Substitutions in a nanobody designed against a GCN5-related N-acetyltransferase

The target was a GCN5-related N-acetyltransferase from Cyanophyceae.

Target sequence: MLQVTYKTNLDNVDWHQMKSVLRADAFDNGRSHAQLKKSFENSYATCIAYADNQIIGTARVLSDGVCNAYIVDVWTLTIYRRQGIARTMMQIILEKLKGQHVYLTQVASYLFTAQDRLMANS

Starting nanobody, numbered sequentially along the chain: QVQLVESGGGLVQPRGSLRLSCAASGFTLSSAFTSWYRQAPGKEREMVSTIGAGTGSTNYSDSVKGRFTISRDNAKNTVYLHMNSLKPEDTAVYYCNALLRGGTPWGQGTQVTVSS

In silico complex, binder last:
């Protein structure tokens, strides 16, 4: 059975592996491994899903910790979609965002339509 | 029973070439996310190359980009790593890994040694 581990810290993240899996799964926007590292390190909160020590899912949050939180870089490896991985990452992240207005920006729309995909997707 | 078996390793001179094979049984590699890893003595295992499911996007680590090519032959249910312009620092045990909906099998590894 597939066992998925979720980590909310960035200890020992293999950023070259993250770049490789994102590119091979067609979820790459041209960031280098160093730029990915910087993006995640500058995040208010992060969640990375692993199978057998390999990165299979990401999500990160841009926030001041007070009022507004934007969930970005939401991704799950295509072959593992529809198994609750994205839902689990969101549950973990939302615990850190209590009291804030939460926005999903994965779609082309921002504040007013981005939430439809996250709220309907589980 | 799912299984991956690597082959094609050996001793080669610098600037030489090798082709590694990763043959799968019990599942179809076109439905898997397949990677080559390597582990040199005293070092951690590192990802070398990856090929995605379906039509298969590919990616390479910076250390092998331009020298190695990953490919998949669906008829033979085998993934290859074509290694060119080999250097002594490529010496390692090479492992094949597949990510499947039902698991993450690994092969036993094949030794590649590039003599100086």
């Amino acid at each position: 059975m597939l066992q998925v581990t979720y980590k909310t810290n960035l200890d020992n993240v293999d950023w070259h592996q993250m770049k490789s899996v994102l590119r091979a799964d067609a979820f790459d926007n041209g960031r280098s491994h160093a730029q990915l590292k910087k993006s995640f390190e500058n995040s208010y909160a992060t969640c990375i899903a692993y199978a057998d020590n390999q990165i299979i899912g990401t999500a990160r949050v841009l926030s001041d910790g007070v009022c507004n939180a934007y969930i970005v870089d939401v991704w799950t490896l295509t072959i593992y979609r529809r198994q609750g991985i994205a839902r689990t990452m969101m549950q973990i992240i939302l615990e850190k965002l209590k009291g804030q207005h939460v926005y999903l920006t994965q779609v082309a729309s921002y504040l007013f339509t981005a939430q439809d995909r996250l709220m309907a997707n589980s | 029973q799912v299984q991956l078996v690597e082959s094609g390793g050996g001793l080669v001179q610098p600037r030489g070439s090798l082709r590694l094979s990763c043959a799968a049984s019990g599942f179809t590699l076109s439905s898997a996310f397949t990677s080559w890893y390597r582990q040199a003595p005293g070092k951690e295992r590192e990802m070398v190359s990856t090929i995605g499911a379906g039509t298969g996007s590919t990616n390479y680590s910076d250390s092998v980009k331009g020298r190695f090519t990953i490919s998949r032959d669906n008829a033979k249910n085998t993934v290859y790593l074509h290694m060119n312009s080999l250097k002594p620092e490529d010496t390692a045990v090479y492992y094949c890994n597949a990510l499947l909906r039902g698991g993450t099998p690994w092969g036993q590894g094949t030794q590649v040694t590039v003599s100086s």

All structures and binding effects described here are computed predictions that would need to be tested by experiment.

The first variant, N59->Y in CDR2, scored above the starting design and became the baseline. The asparagine had hydrogen-bonded to target S20 and rested against S20 and R23. Tyrosine gave up that bond but lay along K19, S20 and R23, suggesting that this target helix favored broad aromatic contact. Elsewhere, binder F33 gained contact with target D25, and binder Y37 lost its hydrogen bond to target Q17.

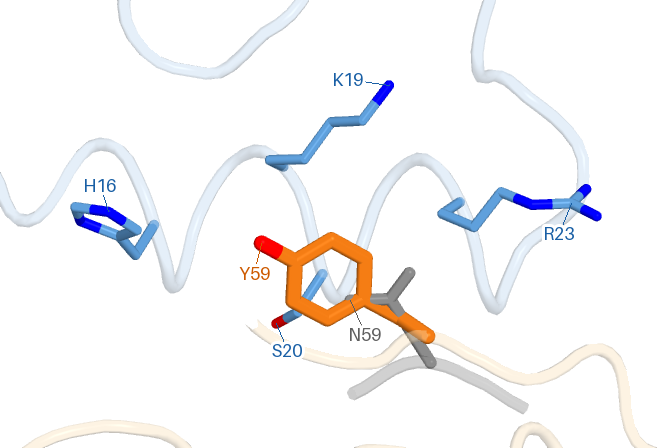
N59->Y, with the old side chain in gray, the new one in orange and target H16, K19, S20 and R23 in blue. These views use one predicted model apiece and draw its polar contacts as dashes; some don't hold up in repeat predictions, and the text doesn't count them.

G52->Y + R101->D, in CDR2 and CDR3, was computed to be strongly unfavorable, and no reliable complex was obtained. Binder G52 had just grazed target A24, while R101 lay loosely near target L2, I79 to R81 and Q83. The ring may have crowded the helix, or the charge reversal may have been costly, but the two effects could not be separated.

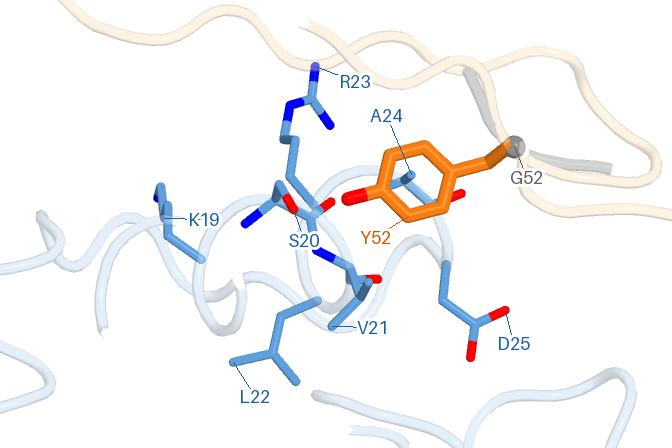
G52->Y overlaid on the baseline pose, with target K19 through D25.

Predicted affinity was much lower for Y59->N + R101->T, which also lacked a well-defined binding mode. This variant removed the ring lying along target K19, S20 and R23 and shortened the CDR3 side chain, and both changes may have contributed.

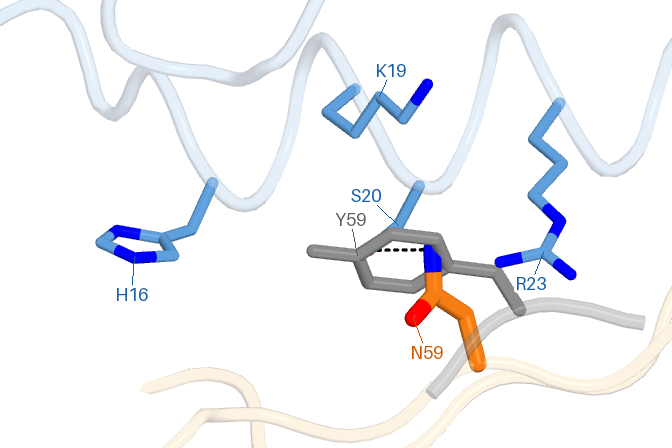
Y59->N beside target H16, K19, S20 and R23.

S31->Q + S57->F was expected to be a stronger binder, and both substitutions were carried forward. In CDR1, position 31 only brushed target I79 before and after. In CDR2, phenylalanine kept the serine's contact with target A24 and extended to A26. Covering these small nonpolar residues was a plausible source of the gain, although neither substitution was tested alone.

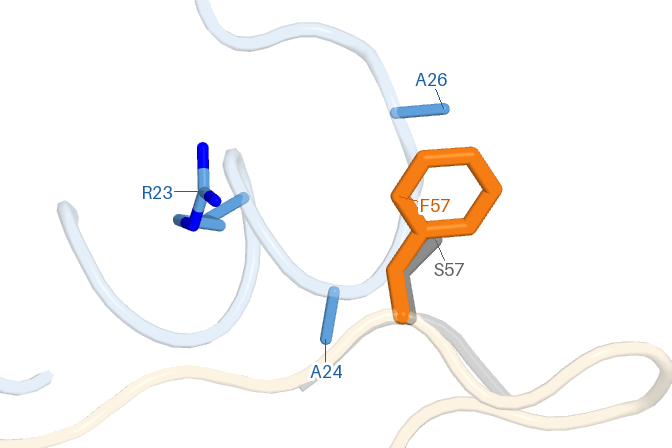
S57->F with target R23, A24 and A26.

The reversion Y59->N, made alone, scored below the new baseline. Asparagine recovered its hydrogen bond to target S20 but lost K19. Other contacts shifted too: binder F33 exchanged target I79 for V21, binder Y37 met target Q54, and binder R101 bonded to the backbone of target R81. As in the first variant, coverage of the helix appeared to matter more than the hydrogen bond.

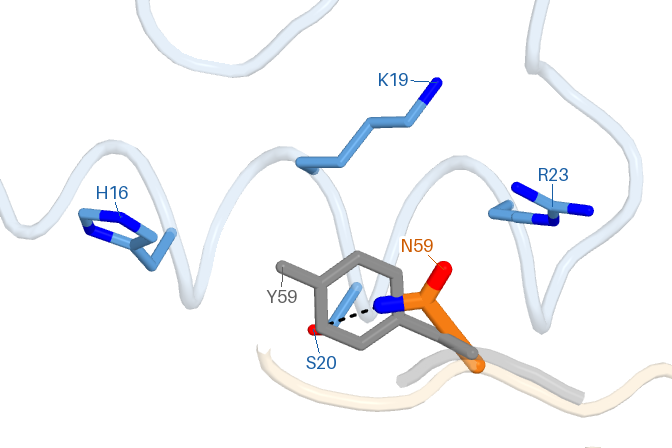
Y59->N near target H16, K19, S20 and R23.

Y59->N + T104->Y scored far below the baseline and could not be placed reliably on the target. T104 in CDR3 had both touched and hydrogen-bonded to target D52. Because the reversion alone had cost less, replacing this small polar residue with a bulky ring probably added to the loss.

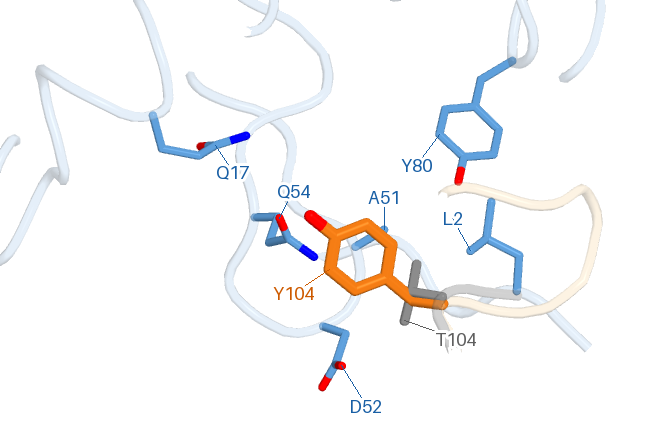
T104->Y overlaid on the baseline pose, with target residues including A51, D52, Q54 and Y80.

R101->K left predicted affinity essentially unchanged and was not retained. Arginine had hydrogen-bonded to the backbone of target I79, whereas lysine only skimmed L2, I79 and Y80. That bond seemed dispensable, at least when a long, positively charged side chain remained.

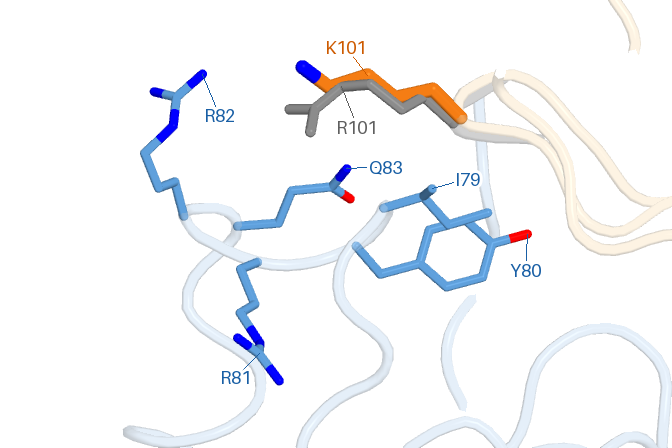
R101->K beside target I79 through Q83.

N97->Y, at the start of CDR3, was expected to be a much weaker binder. The asparagine had formed a hydrogen bond with Q54 on a target strand, and the variant yielded no dependable bound structure. Tyrosine was probably too large to reproduce that polar contact in the same space.

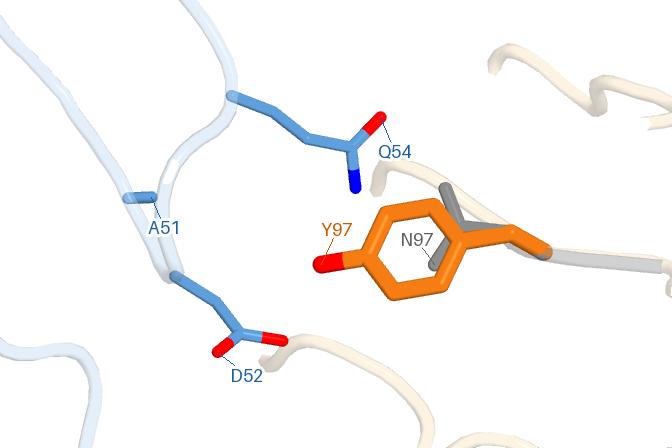
N97->Y overlaid on the baseline pose, with target A51, D52 and Q54.

L99->I in CDR3 was computed to be favorable and entered the baseline. Leucine had contacted target Q54, L77 and Y80, while isoleucine retained only Q54, which binder T104 now also touched. The contacts did not readily explain the gain, though the beta-branched side chain may have steadied the loop.

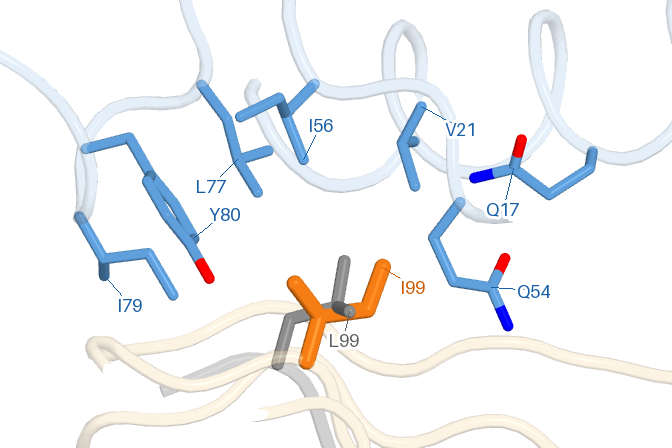
L99->I among target residues including V21, Q54, I56, L77 and Y80.

G103->A in CDR3 scored level with the baseline, so glycine was kept. Both residues made only glancing contact with target L2 and Y80, consistent with room for a methyl group but little to gain from it.

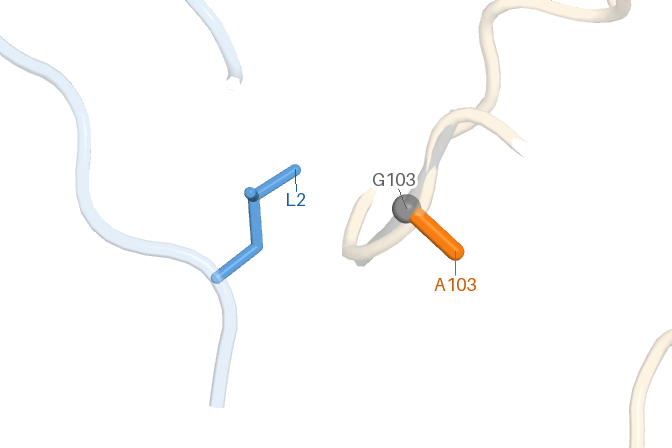
G103->A next to target L2.

For I51->V + G103->D, predicted affinity was far lower, and the binding geometry was unresolved. I51 in CDR2 had been marginal to target A24, as G103 had been to target L2 and Y80. Valine might have altered the support beneath CDR2, or aspartate might have put a charge beside nonpolar groups, but neither was isolated.

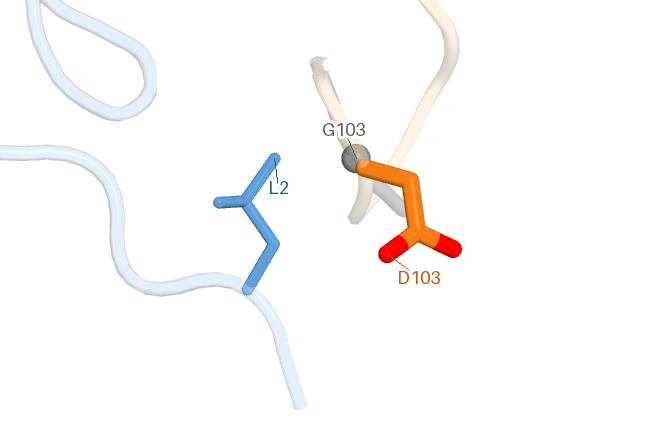
G103->D overlaid on the baseline pose, with target L2.

A53->S in CDR2 was computed to be neutral and was not adopted. Serine, like alanine, lay at the fringe of target I79, and its hydroxyl found no hydrogen-bonding partner on the target.

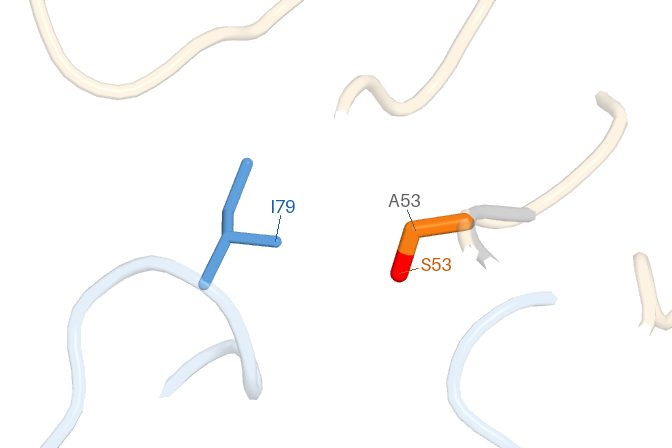
A53->S beside target I79.

G52->P scored about the same as the baseline, which stayed in place. Proline settled against target A24, which glycine had scarcely reached. Binder F57 traded its packing against A24 for a backbone hydrogen bond to that residue and contact with target R23, so gains and losses may have canceled.

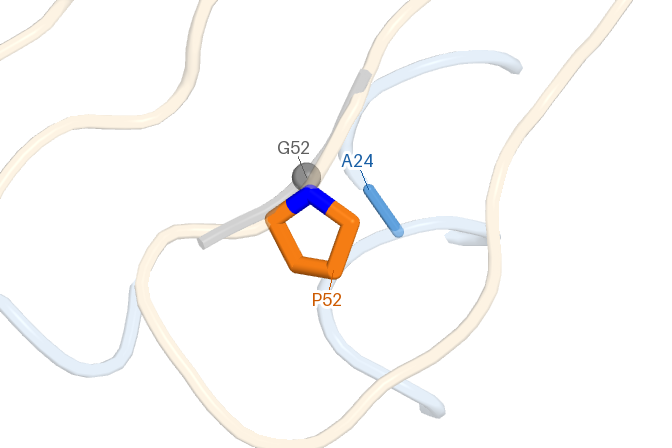
G52->P with target A24.

T50->M in CDR2 was computed to be highly unfavorable and gave no credible bound arrangement. Threonine had hydrogen-bonded to target S20. Methionine lacks the hydroxyl and is longer, so it probably both removed that bond and crowded the helix.

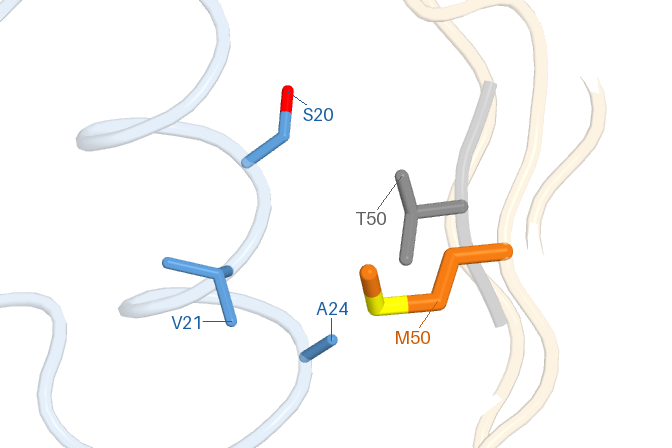
T50->M facing target S20, V21 and A24.

R101->H + G103->V was expected to be a weaker binder. Arginine had contacted target I79 and Q83 and bonded to the I79 backbone. Histidine touched and hydrogen-bonded to Q83 but lost I79, while valine kept only the faint contact with target Y80, without L2. The shorter reach at 101 or the added bulk at 103 could have been responsible.

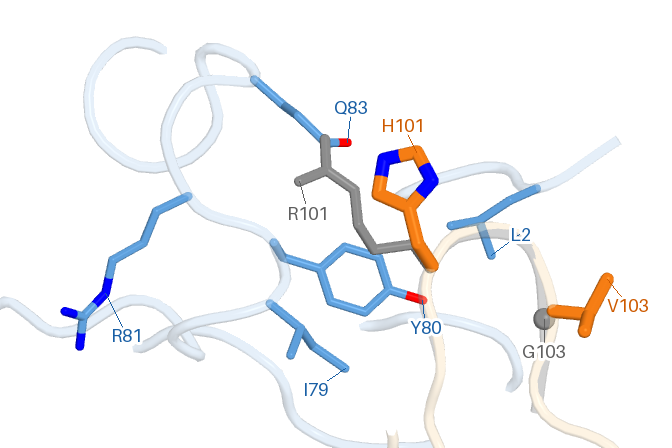
R101->H + G103->V with target L2, I79, Y80, R81 and Q83.

G52->A scored far below the baseline. Alanine made fuller contact with target A24 than glycine had, but binder F57 lost target A24 and A26, and binder Y59 lost target R23. Binder M47 and Y59 instead gained contacts with target H16. The methyl group seemed to shift the aromatic residues along the helix. Size alone could not account for this, since proline had been tolerated, perhaps because its ring imposed a loop shape that kept F57 engaged.

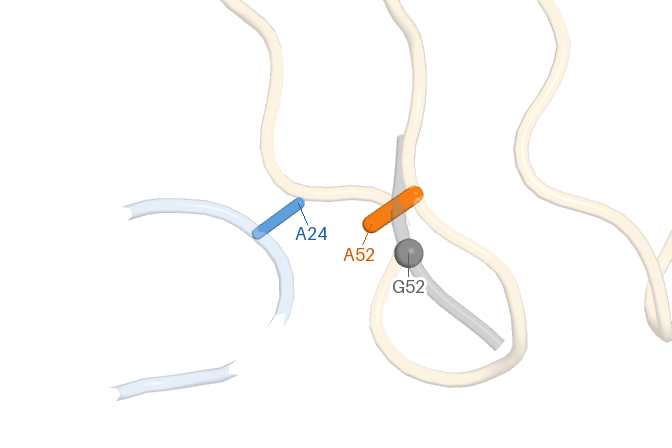
G52->A with target A24.

Predicted affinity was higher for A53->S + L100->E, which became the baseline. Position 53 remained peripheral to target I79, and glutamate preserved the backbone hydrogen bond from CDR3 position 100 to target Y80. The neighboring binder I99 gained contact with target L77 and Y80. Since A53->S alone had been neutral on the same baseline, the gain pointed to L100->E, alone or together with the serine, possibly through better seating of the loop.

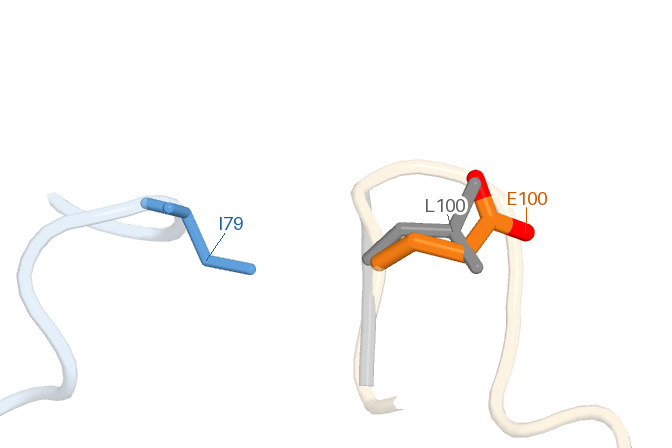
L100->E near target I79.

F33->W + F57->Y was expected to be a far weaker binder, with no trustworthy placement on the target. F33 in CDR1 had sat among target A24, D25, L77 and I79, and F57 had covered target A24 and A26. Tryptophan may have overfilled the first site, or the tyrosine hydroxyl may have suited the second poorly.

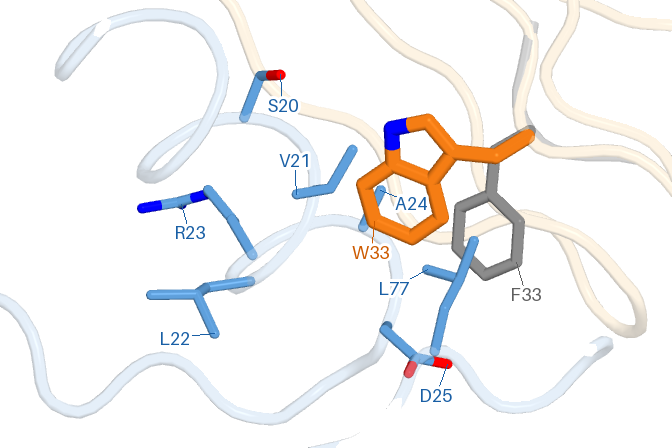
F33->W overlaid on the baseline pose, with target S20 through D25 and L77.

The best design overall carried S31->Q + A53->S + S57->F + N59->Y + L99->I + L100->E. It scored far above the starting nanobody, and its interface was predicted with confidence.

Final sequence: QVQLVESGGGLVQPRGSLRLSCAASGFTLSQAFTSWYRQAPGKEREMVSTIGSGTGFTYYSDSVKGRFTISRDNAKNTVYLHMNSLKPEDTAVYYCNAIERGGTPWGQGTQVTVSS

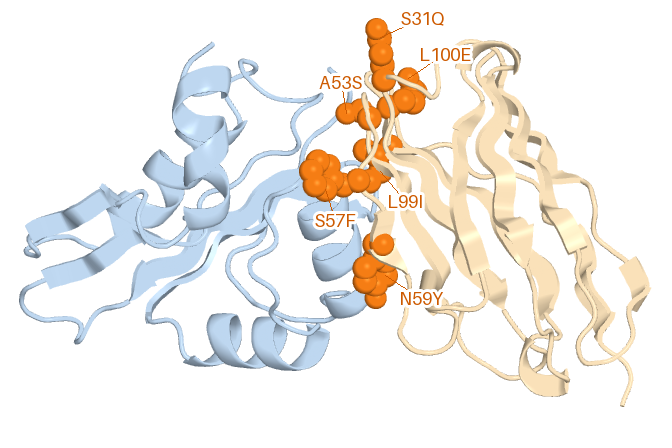
The final complex, with the target in pale blue, the binder in pale orange and side chains that differ from the start as orange spheres.

Taken together, the predictions favored a binder that covered the target helix with aromatic rings: Y59 along target K19, S20 and R23, F57 over target A24 and A26, and F33 bridging target A24 and D25 to L77 and I79. They also favored a branched nonpolar I99 against target Q54, L77 and Y80. Compact polar side chains were preferred where binder T50, N97 and T104 hydrogen-bonded to target S20, Q54 and D52, respectively, with framework Y37 also bonding to Q54. At the target's I79 and Y80 loop, the preferred binder residues were glutamate at 100, bonding through its backbone, and arginine or lysine at 101.

The predictions argued against asparagine at binder position 59 and bulky replacements at 50, 97 and probably 104. Position 52 accepted glycine or proline but not alanine, and position 103 accepted glycine or alanine. Enlarging the rings at 33 and 57, placing tyrosine at 52, removing the long basic side chain at 101 and going beyond alanine at 103 were disfavored only in paired substitutions, so their individual costs remained uncertain.